The target was the ribosomal protein S18 acetylase RimI-like enzyme from Murimonas intestini.

Target sequence: MEHFIRRMRPEDYDGVNILMTILHEVHATNRPDLFKPALAPYDLEEFSGLLEDSSRIAYVAEMSGKIAGLCMASIHYPAENPITYQIPYAYITDLCVLPSCQKQGIGKMLFTHMEDFVKSLGIRQISLKVWAFNSSALSFYEDMGFSPRSYIMEKDL

Starting binder sequence: MRFFKTREERLAEYYFPGLYDEFARLLRKYRENREESLTEEEKQELKNLMRFVIKELGFTVINA

Structures and outcomes alike were computed: every effect described here reflects how a structure prediction model judged the interface, and no experiment has confirmed any of it.

The first design carried three mutations in the binder: Leu27→Phe and Arg28→Gln in helix 2, and Ala64→Leu at the tail end. Leu27 had sat against target residues Asn17, Ile18, Thr21, Leu39 and Ala40. Arg28 had packed on the target's Tyr13 and Asp14, with a salt bridge to Asp14, while Ala64 had made only slight contact with the target's Thr93 and Lys129. Bearing these substitutions, the binder was predicted to bind the target far less strongly, so the start remained the running best. The model gave no trustworthy placement for the new side chains, so the contacts could not say which mutation mattered.

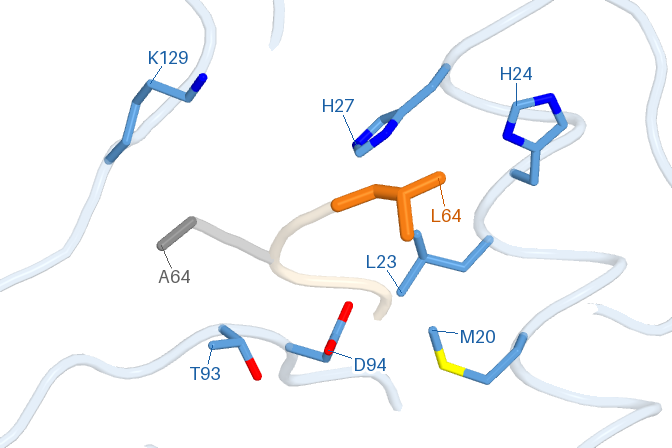
Close-up of Ala64→Leu laid onto the earlier design's pose, with the old side chain gray, the new one orange and target residues, including Leu23, Thr93 and Lys129, blue. Only one of the repeated predictions is pictured each time, with dashes for its possible hydrogen bonds; the text follows the consensus of the predictions, so the two can differ.

Next came Pro17→Leu, near the end of helix 1, where the proline had no steady contact with the target. With Pro17→Leu in place, predicted binding was stronger than for the running best, and the leucine was carried forward. Leu17 did not touch the target either, but the backbone of the binder's Tyr15 gained a hydrogen bond to the target's Lys66. Leucine generally suits a helix better than proline does, so the gain may have come through the binder's own shape.

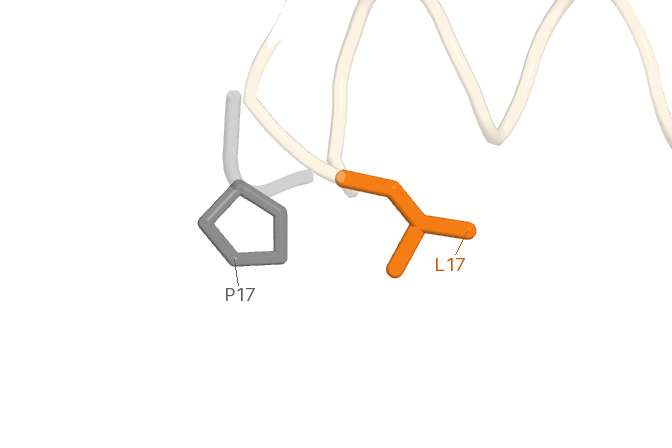
Close-up of Pro17→Leu, with no target residue close enough to be drawn.

Then Tyr20→Met, in helix 2. The tyrosine had packed on the target's Ile18 and Lys66, and its side chain had hydrogen-bonded to the backbone of Ile67. Scored by the model, the Tyr20→Met variant came out as strongly detrimental, and the running best stood. No reliable pose emerged for Met20. A likely reason is that methionine is greasy but has no hydroxyl, so it could not replace tyrosine's hydrogen bond.

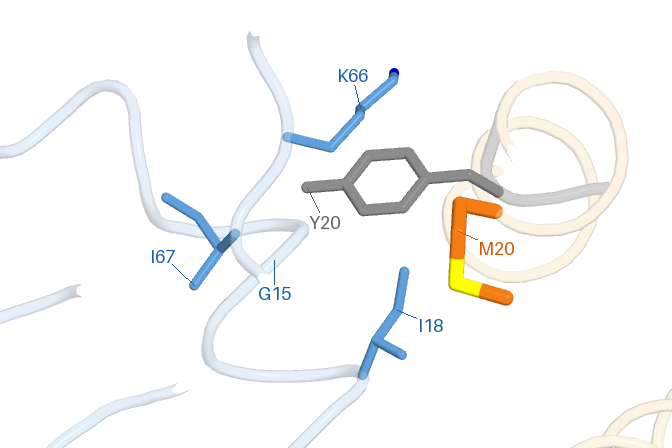
Close-up of Tyr20→Met, with the target's Gly15, Ile18, Lys66 and Ile67.

The following design combined Phe16→Glu in helix 1 with Thr60→Gln and Val61→Ala in strand 1. Phe16 had packed on the target's Met1 and Ser64. Thr60 had paired backbone to backbone with Val97, and Val61 had packed on Leu23 and Val26 while its backbone bonded to Asn134. The triple variant was predicted to bind the target more tightly than the running best, and all three mutations were kept. Glu16 only grazed Met1, Gln60 kept its pairing and packed on Val97, and Ala61 kept just the backbone bond. Elsewhere, the binder's Phe59 reached Val26. The credit could not be divided among the three.

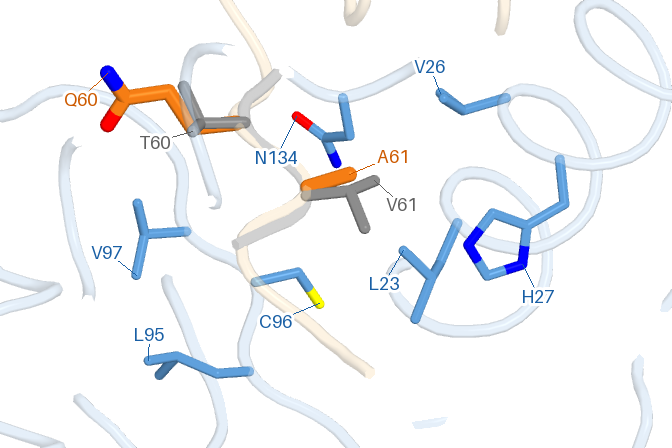
Close-up of Val61→Ala and Thr60→Gln, with target residues including Leu23, Val26, Val97 and Asn134.

Another triple followed: Glu16→Phe, Phe23→Met and Arg31→Gln. Glu16 had barely met the target's Met1. Phe23, in helix 2, had packed on Ile18 and Ile22. Arg31, in the same helix, had packed on Ala40, Tyr42 and Asp43, with salt bridges to Asp43 and Glu46. Carrying all three, the binder was, by prediction, badly impaired in binding relative to the running best, which stayed as it was. Phe16 now packed on Ile18 and Leu98, but Tyr14 lost Leu98 and Tyr15 lost Met1 and Met63. Met23 kept only Ile18. The new phenylalanine may have crowded its neighbors, though the mutations were not separated.

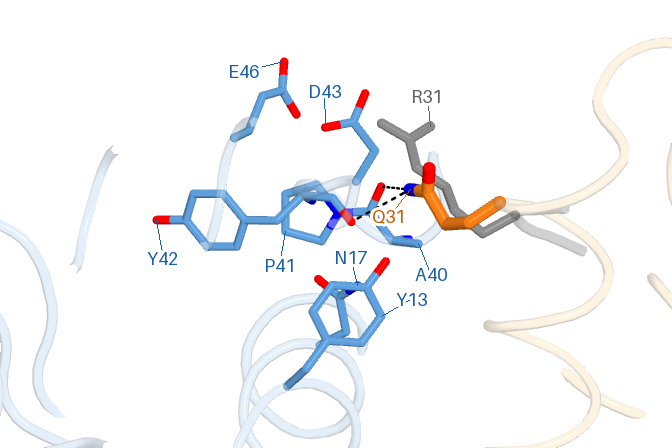
Close-up of Arg31→Gln, with target residues including Ala40, Tyr42, Asp43 and Glu46.

The next design held Arg7→His in helix 1, with Asp21→Asn and Arg28→Gly in helix 2. Arg7's side chain had hydrogen-bonded to the backbone of the target's Ser100, Asp21 had formed a salt bridge with Lys66, and Arg28 had formed one with Asp14. In terms of binding the target, this trio presumably made the binder far inferior to the running best, so none of it was kept. His7 and Asn21 were left with only faint contacts, and Gly28 had none that held. Losing the charge pairing at 21 and 28 probably contributed.

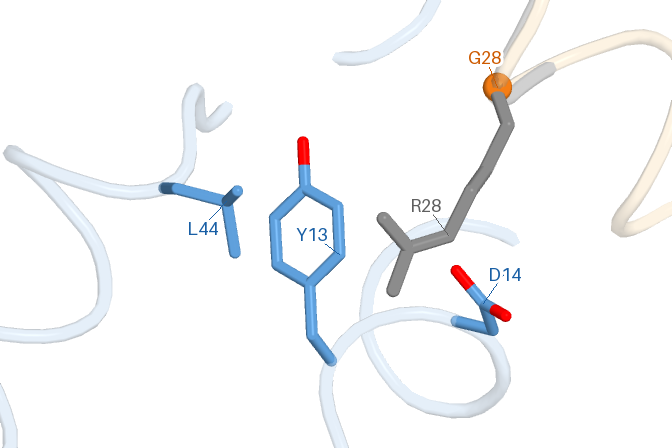
Close-up of Arg28→Gly, with the target's Tyr13, Asp14 and Leu44.

After that came Glu8→Ala in helix 1, Tyr30→Glu in helix 2 and Ala61→Tyr in strand 1. Glu8 had lightly touched the target's Cys101, Tyr30 had packed on Leu39, and Ala61 had offered its backbone bond to Asn134. Bearing the three substitutions, the binder was predicted to bind the target less strongly, and the running best was unchanged. Tyr61 actually gained packing on Leu23, Val26, Phe133 and Asn134, so extra contact was no guarantee of a better prediction. A charged glutamate beside Leu39 was one plausible weakness among the three.

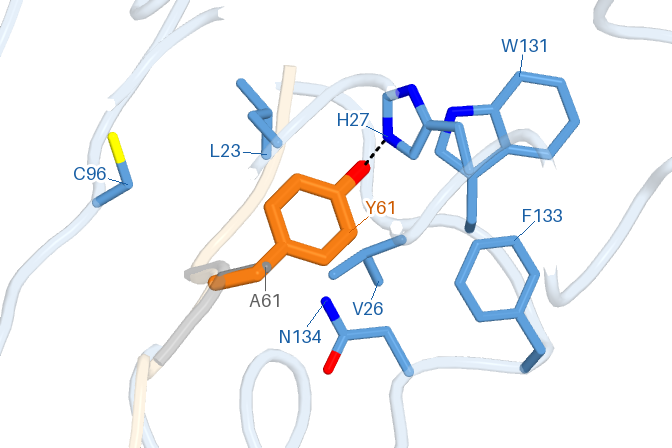
Close-up of Ala61→Tyr, with target residues including Leu23, Val26, Phe133 and Asn134.

Then a pair in helix 1: Arg7→Lys and Glu16→Phe. As before, Arg7's side chain had bonded to the backbone of Ser100, and Glu16 had hardly touched Met1. With both in place, predicted binding was much weaker than for the running best, and neither was adopted. Lys7 lost its hold on the target. Phe16 packed on Met1, Met63, Lys66, Ala68 and Leu98, while Tyr14 lost Leu98 and Tyr15 lost Met1 and Met63. The bulky ring may have displaced those tyrosines, but the lysine could also have played a part.

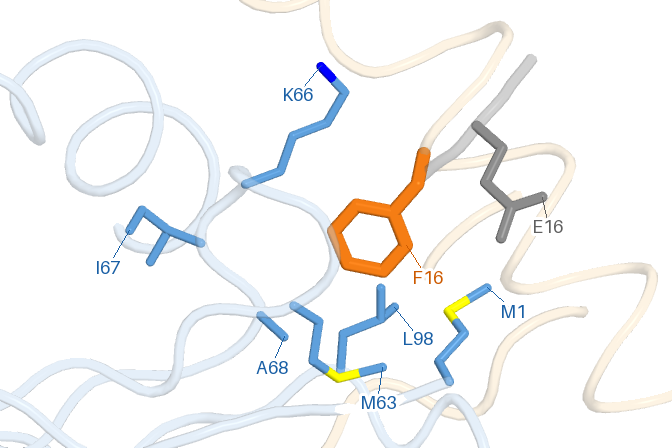
Close-up of Glu16→Phe, the old binder laid onto the new pose, with target residues including Met1, Met63, Lys66 and Leu98.

Arg28→Lys came next, on its own. The arginine had packed on the target's Tyr13 and Asp14 and formed a salt bridge with Asp14. Scored by the model, the Arg28→Lys variant was judged detrimental, and arginine stayed. Lys28 had no steady contact, and Ala24 also lost Asp14. Since lysine carries the same positive charge, charge alone was apparently not enough here; arginine's larger, flatter end group probably helped.

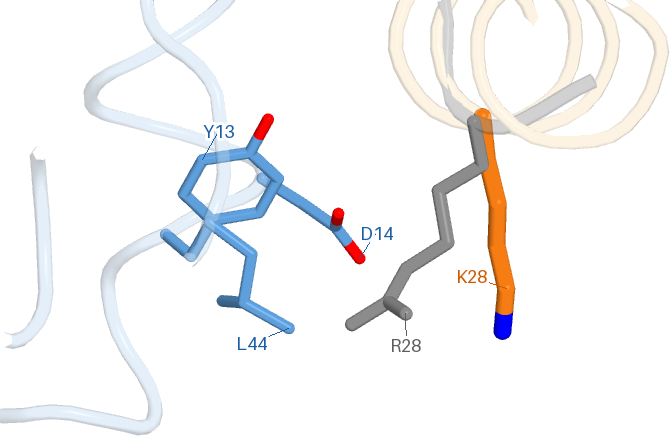
Close-up of Arg28→Lys, with the target's Tyr13, Asp14 and Leu44.

The next design paired Tyr20→Asp in helix 2 with Asn63→Phe in strand 1. Tyr20 had packed on the target's Gly15, Ile18 and Lys66, its side chain bonding to the backbone of Ile67. Asn63 had packed on Asp94 and Leu95, with backbone pairing to Leu95. The double variant was predicted to bind the target far less tightly than the running best, which therefore held. Neither new residue had a dependable pose. Aspartate is small and charged, a poor stand-in for an aromatic ring against Ile18, though Phe63 might share the blame.

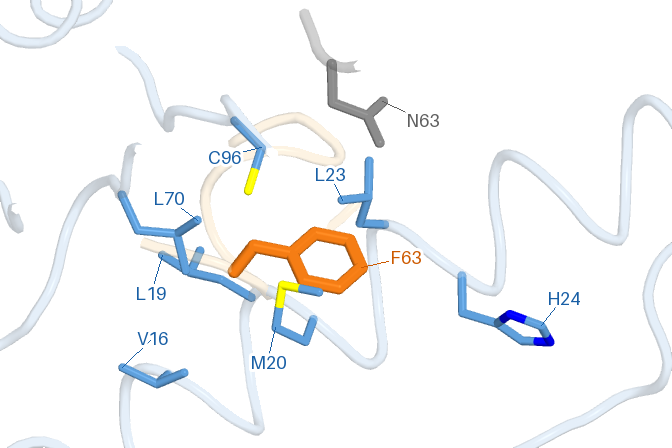
Close-up of Asn63→Phe laid onto the earlier design's pose, with target residues including Leu19, Leu23, Leu70 and Cys96.

Arg7→Gln, Leu27→Tyr and Phe59→Leu then arrived together. Arg7's side chain had bonded to the backbone of Ser100. Leu27 had packed on the target's Ile18, Thr21, Leu39 and Ala40. Phe59, in the loop before strand 1, had packed on Leu19, Ile22, Leu23, Val26, Cys96 and Leu98. Carrying the trio, the binder was, by prediction, severely impaired in binding relative to the running best, and all three were dropped. With no firm pose for any of them, the contacts left the cause open.

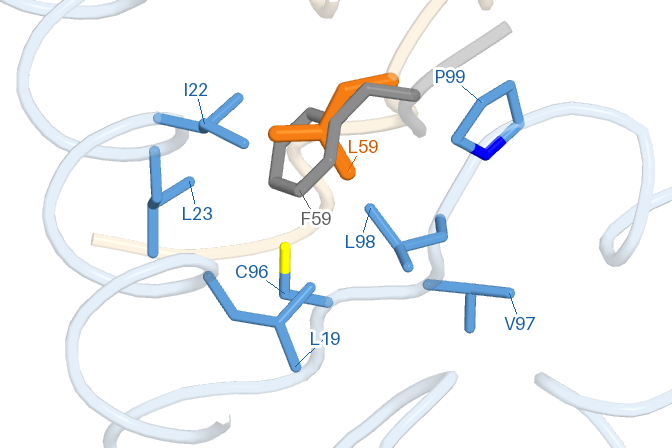
Close-up of Phe59→Leu, with target residues including Leu19, Ile22, Leu23 and Leu98.

Phe59→Met was next, alone, replacing the phenylalanine with the broad set of greasy contacts just described. In terms of binding the target, Phe59→Met presumably made the binder far inferior to the running best, and the phenylalanine remained. Met59 kept only Ile22 and Cys96, and nearby Ala61 lost its backbone bond to Asn134. Methionine lacks an aromatic ring, and it probably filled this greasy pocket less well.

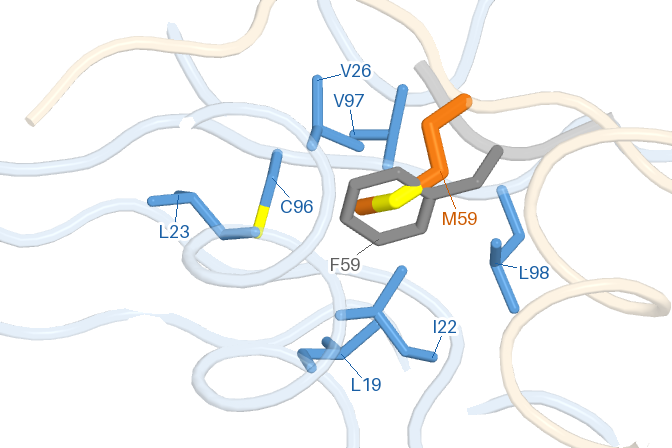
Close-up of Phe59→Met, with target residues including Leu19, Ile22, Val26 and Cys96.

Arg31→Gln came back as a single mutation. The arginine had packed on the target's Ala40, Tyr42 and Asp43 and formed salt bridges with Asp43 and Glu46. Bearing this substitution, the binder was predicted to bind the target with about the same strength, and the running best kept its arginine. Gln31 lost both salt bridges, but its side chain bonded to the backbones of Ala40 and Tyr42. Those polar contacts may have made up for the missing charge.

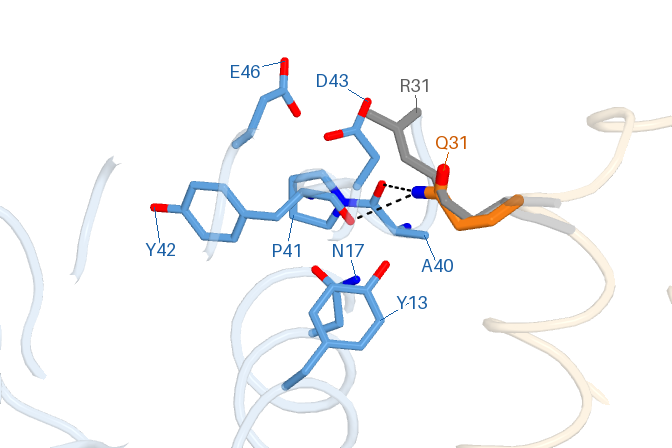
Close-up of Arg31→Gln on its own, with target residues including Ala40, Tyr42, Asp43 and Glu46.

Then Ala61→Val, in strand 1, where the alanine had given only a backbone bond to the target's Asn134. With Ala61→Val in place, predicted binding was about the same as for the running best, so alanine stayed. Val61 kept the bond and packed on Leu23 and Val26, while Phe59 lost Val26. That gain and loss may roughly have cancelled.

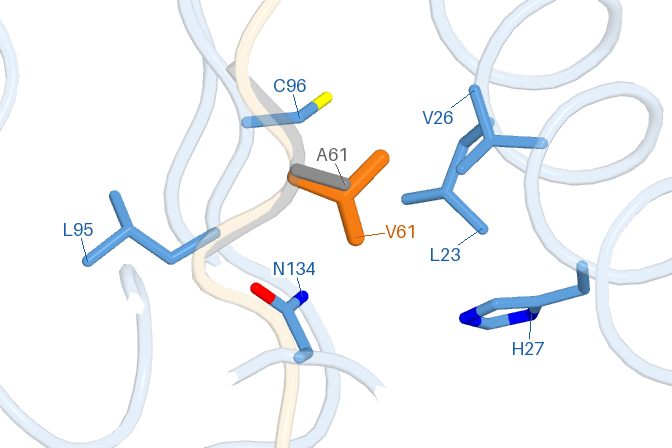
Close-up of Ala61→Val, with target residues including Leu23, Val26 and Asn134.

Gln60→Glu followed, one position earlier in the strand. The glutamine had paired backbone to backbone with the target's Val97 and packed on it. Scored by the model, the Gln60→Glu variant was judged inconsequential, and glutamine was retained. Glu60 made the same contacts, which fits a position where the backbone does most of the work.

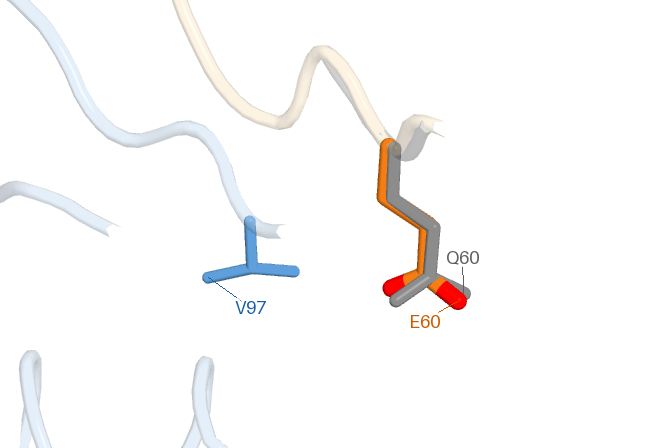
Close-up of Gln60→Glu, with the target's Val97.

The next design joined Tyr15→Leu in helix 1 with Asp21→Glu in helix 2. Tyr15 had packed on the target's Met1, Met63, Lys66 and Ala68, its backbone bonding to Lys66, and Asp21 had held a salt bridge with Lys66. The pair was predicted to bind the target more tightly than the running best, and both mutations were carried forward. Leu15 kept Met63, Lys66 and the backbone bond. Glu21, still acidic, kept the salt bridge. Overall the contacts changed little, and they did not explain the gain or show which mutation supplied it.

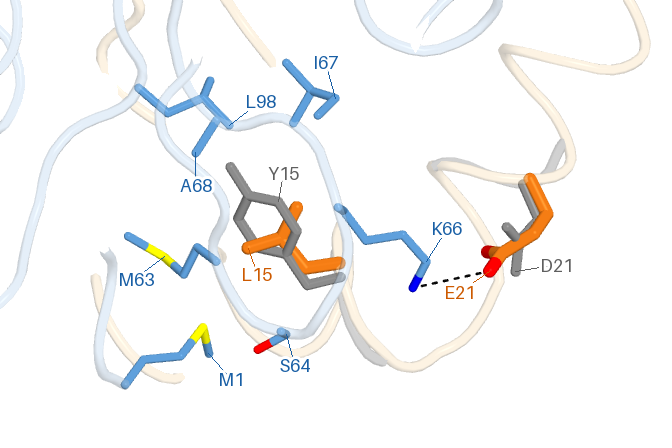
Close-up of Tyr15→Leu and Asp21→Glu, with target residues including Met1, Met63, Lys66 and Leu98.

Met1→Ser, at the binder's own first residue, was then combined with Ala12→Trp in helix 1. The binder's Met1 had no steady contact with the target, and Ala12 had only brushed the target's Met1. Carrying both, the binder was, by prediction, essentially unchanged in binding relative to the running best, and neither was taken up. Trp12 packed on the target's Met1, but Leu11 exchanged Pro99 for Met63. The added aromatic surface apparently bought little at this edge.

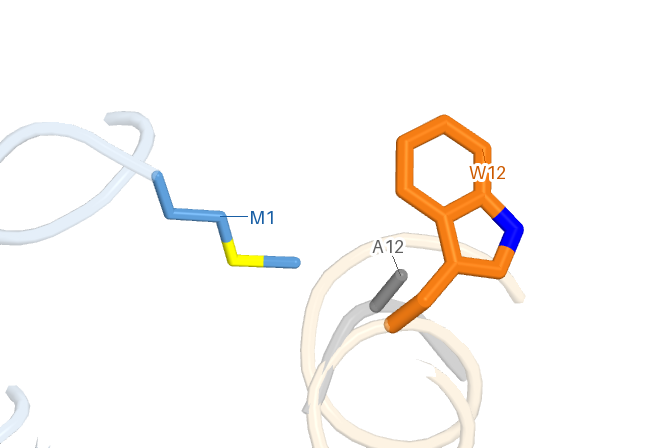
Close-up of Ala12→Trp, with the target's Met1.

Ile62→Thr, in strand 1, came next. The isoleucine had packed on the target's Leu95, Ala137, Phe140 and Tyr141, while its backbone paired with Leu95. In terms of binding the target, Ile62→Thr presumably made the binder inferior to the running best, and isoleucine stayed. Thr62 kept the pairing and added side-chain hydrogen bonds to Tyr141 and the backbone of Leu95, but it lost Phe140, and neighboring Asn63 lost its own pairing with Leu95. A smaller, more polar side chain probably suited this greasy pocket less.

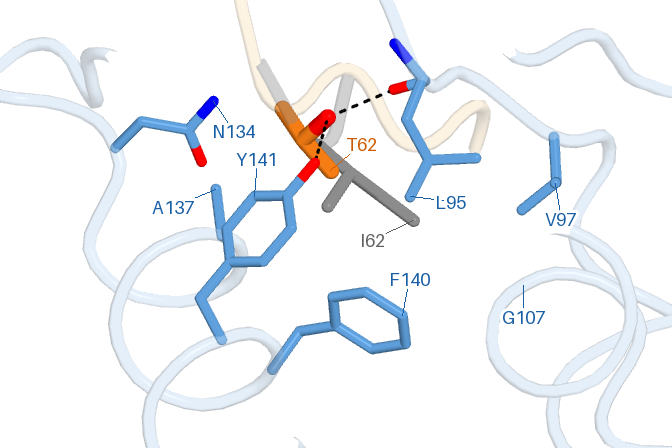
Close-up of Ile62→Thr, with target residues including Leu95, Ala137, Phe140 and Tyr141.

That left the design with Tyr15→Leu, Phe16→Glu, Pro17→Leu, Asp21→Glu, Thr60→Gln and Val61→Ala as the overall best, predicted to bind far more strongly than the start.

Final binder sequence: MRFFKTREERLAEYLELGLYEEFARLLRKYRENREESLTEEEKQELKNLMRFVIKELGFQAINA

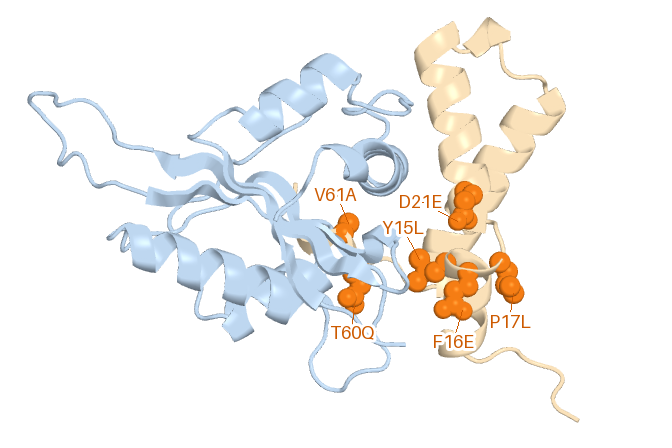
The whole final complex, with the target pale blue, the binder pale orange and the side chains that differ from the start shown as orange spheres.

So what did the predictions favor for this target? Most clearly, an aromatic residue at binder position 59, filling the pocket around the target's Leu19, Ile22, Leu23 and Cys96, and a tyrosine at 20, which combined packing on Ile18 with a side-chain bond to the backbone of Ile67. Methionine alone was costly at either place. Position 62 called for a greasy side chain against Leu95, Ala137, Phe140 and Tyr141, and position 28 for arginine beside Tyr13 and Asp14, where even lysine fell short.

Other preferences were less certain. An acid at 21 fitted Lys66, but it was never tested alone. Glutamate at 16 arrived in a favorable group, and both returns to phenylalanine fared badly, though always with other mutations. Leu27 and Arg7 looked worth keeping, yet their replacements, too, were only seen in company. Positions 31, 60 and 61 were more forgiving: glutamine, glutamate and valine, respectively, changed little there.

The predictions thus favored matching greasy pockets with well-filling side chains, pairing charges at Lys66 and Asp14, and preserving the strand's backbone pairing with Leu95 and Val97. They advised against trimming the aromatic anchors, and against assuming that more contact meant better binding.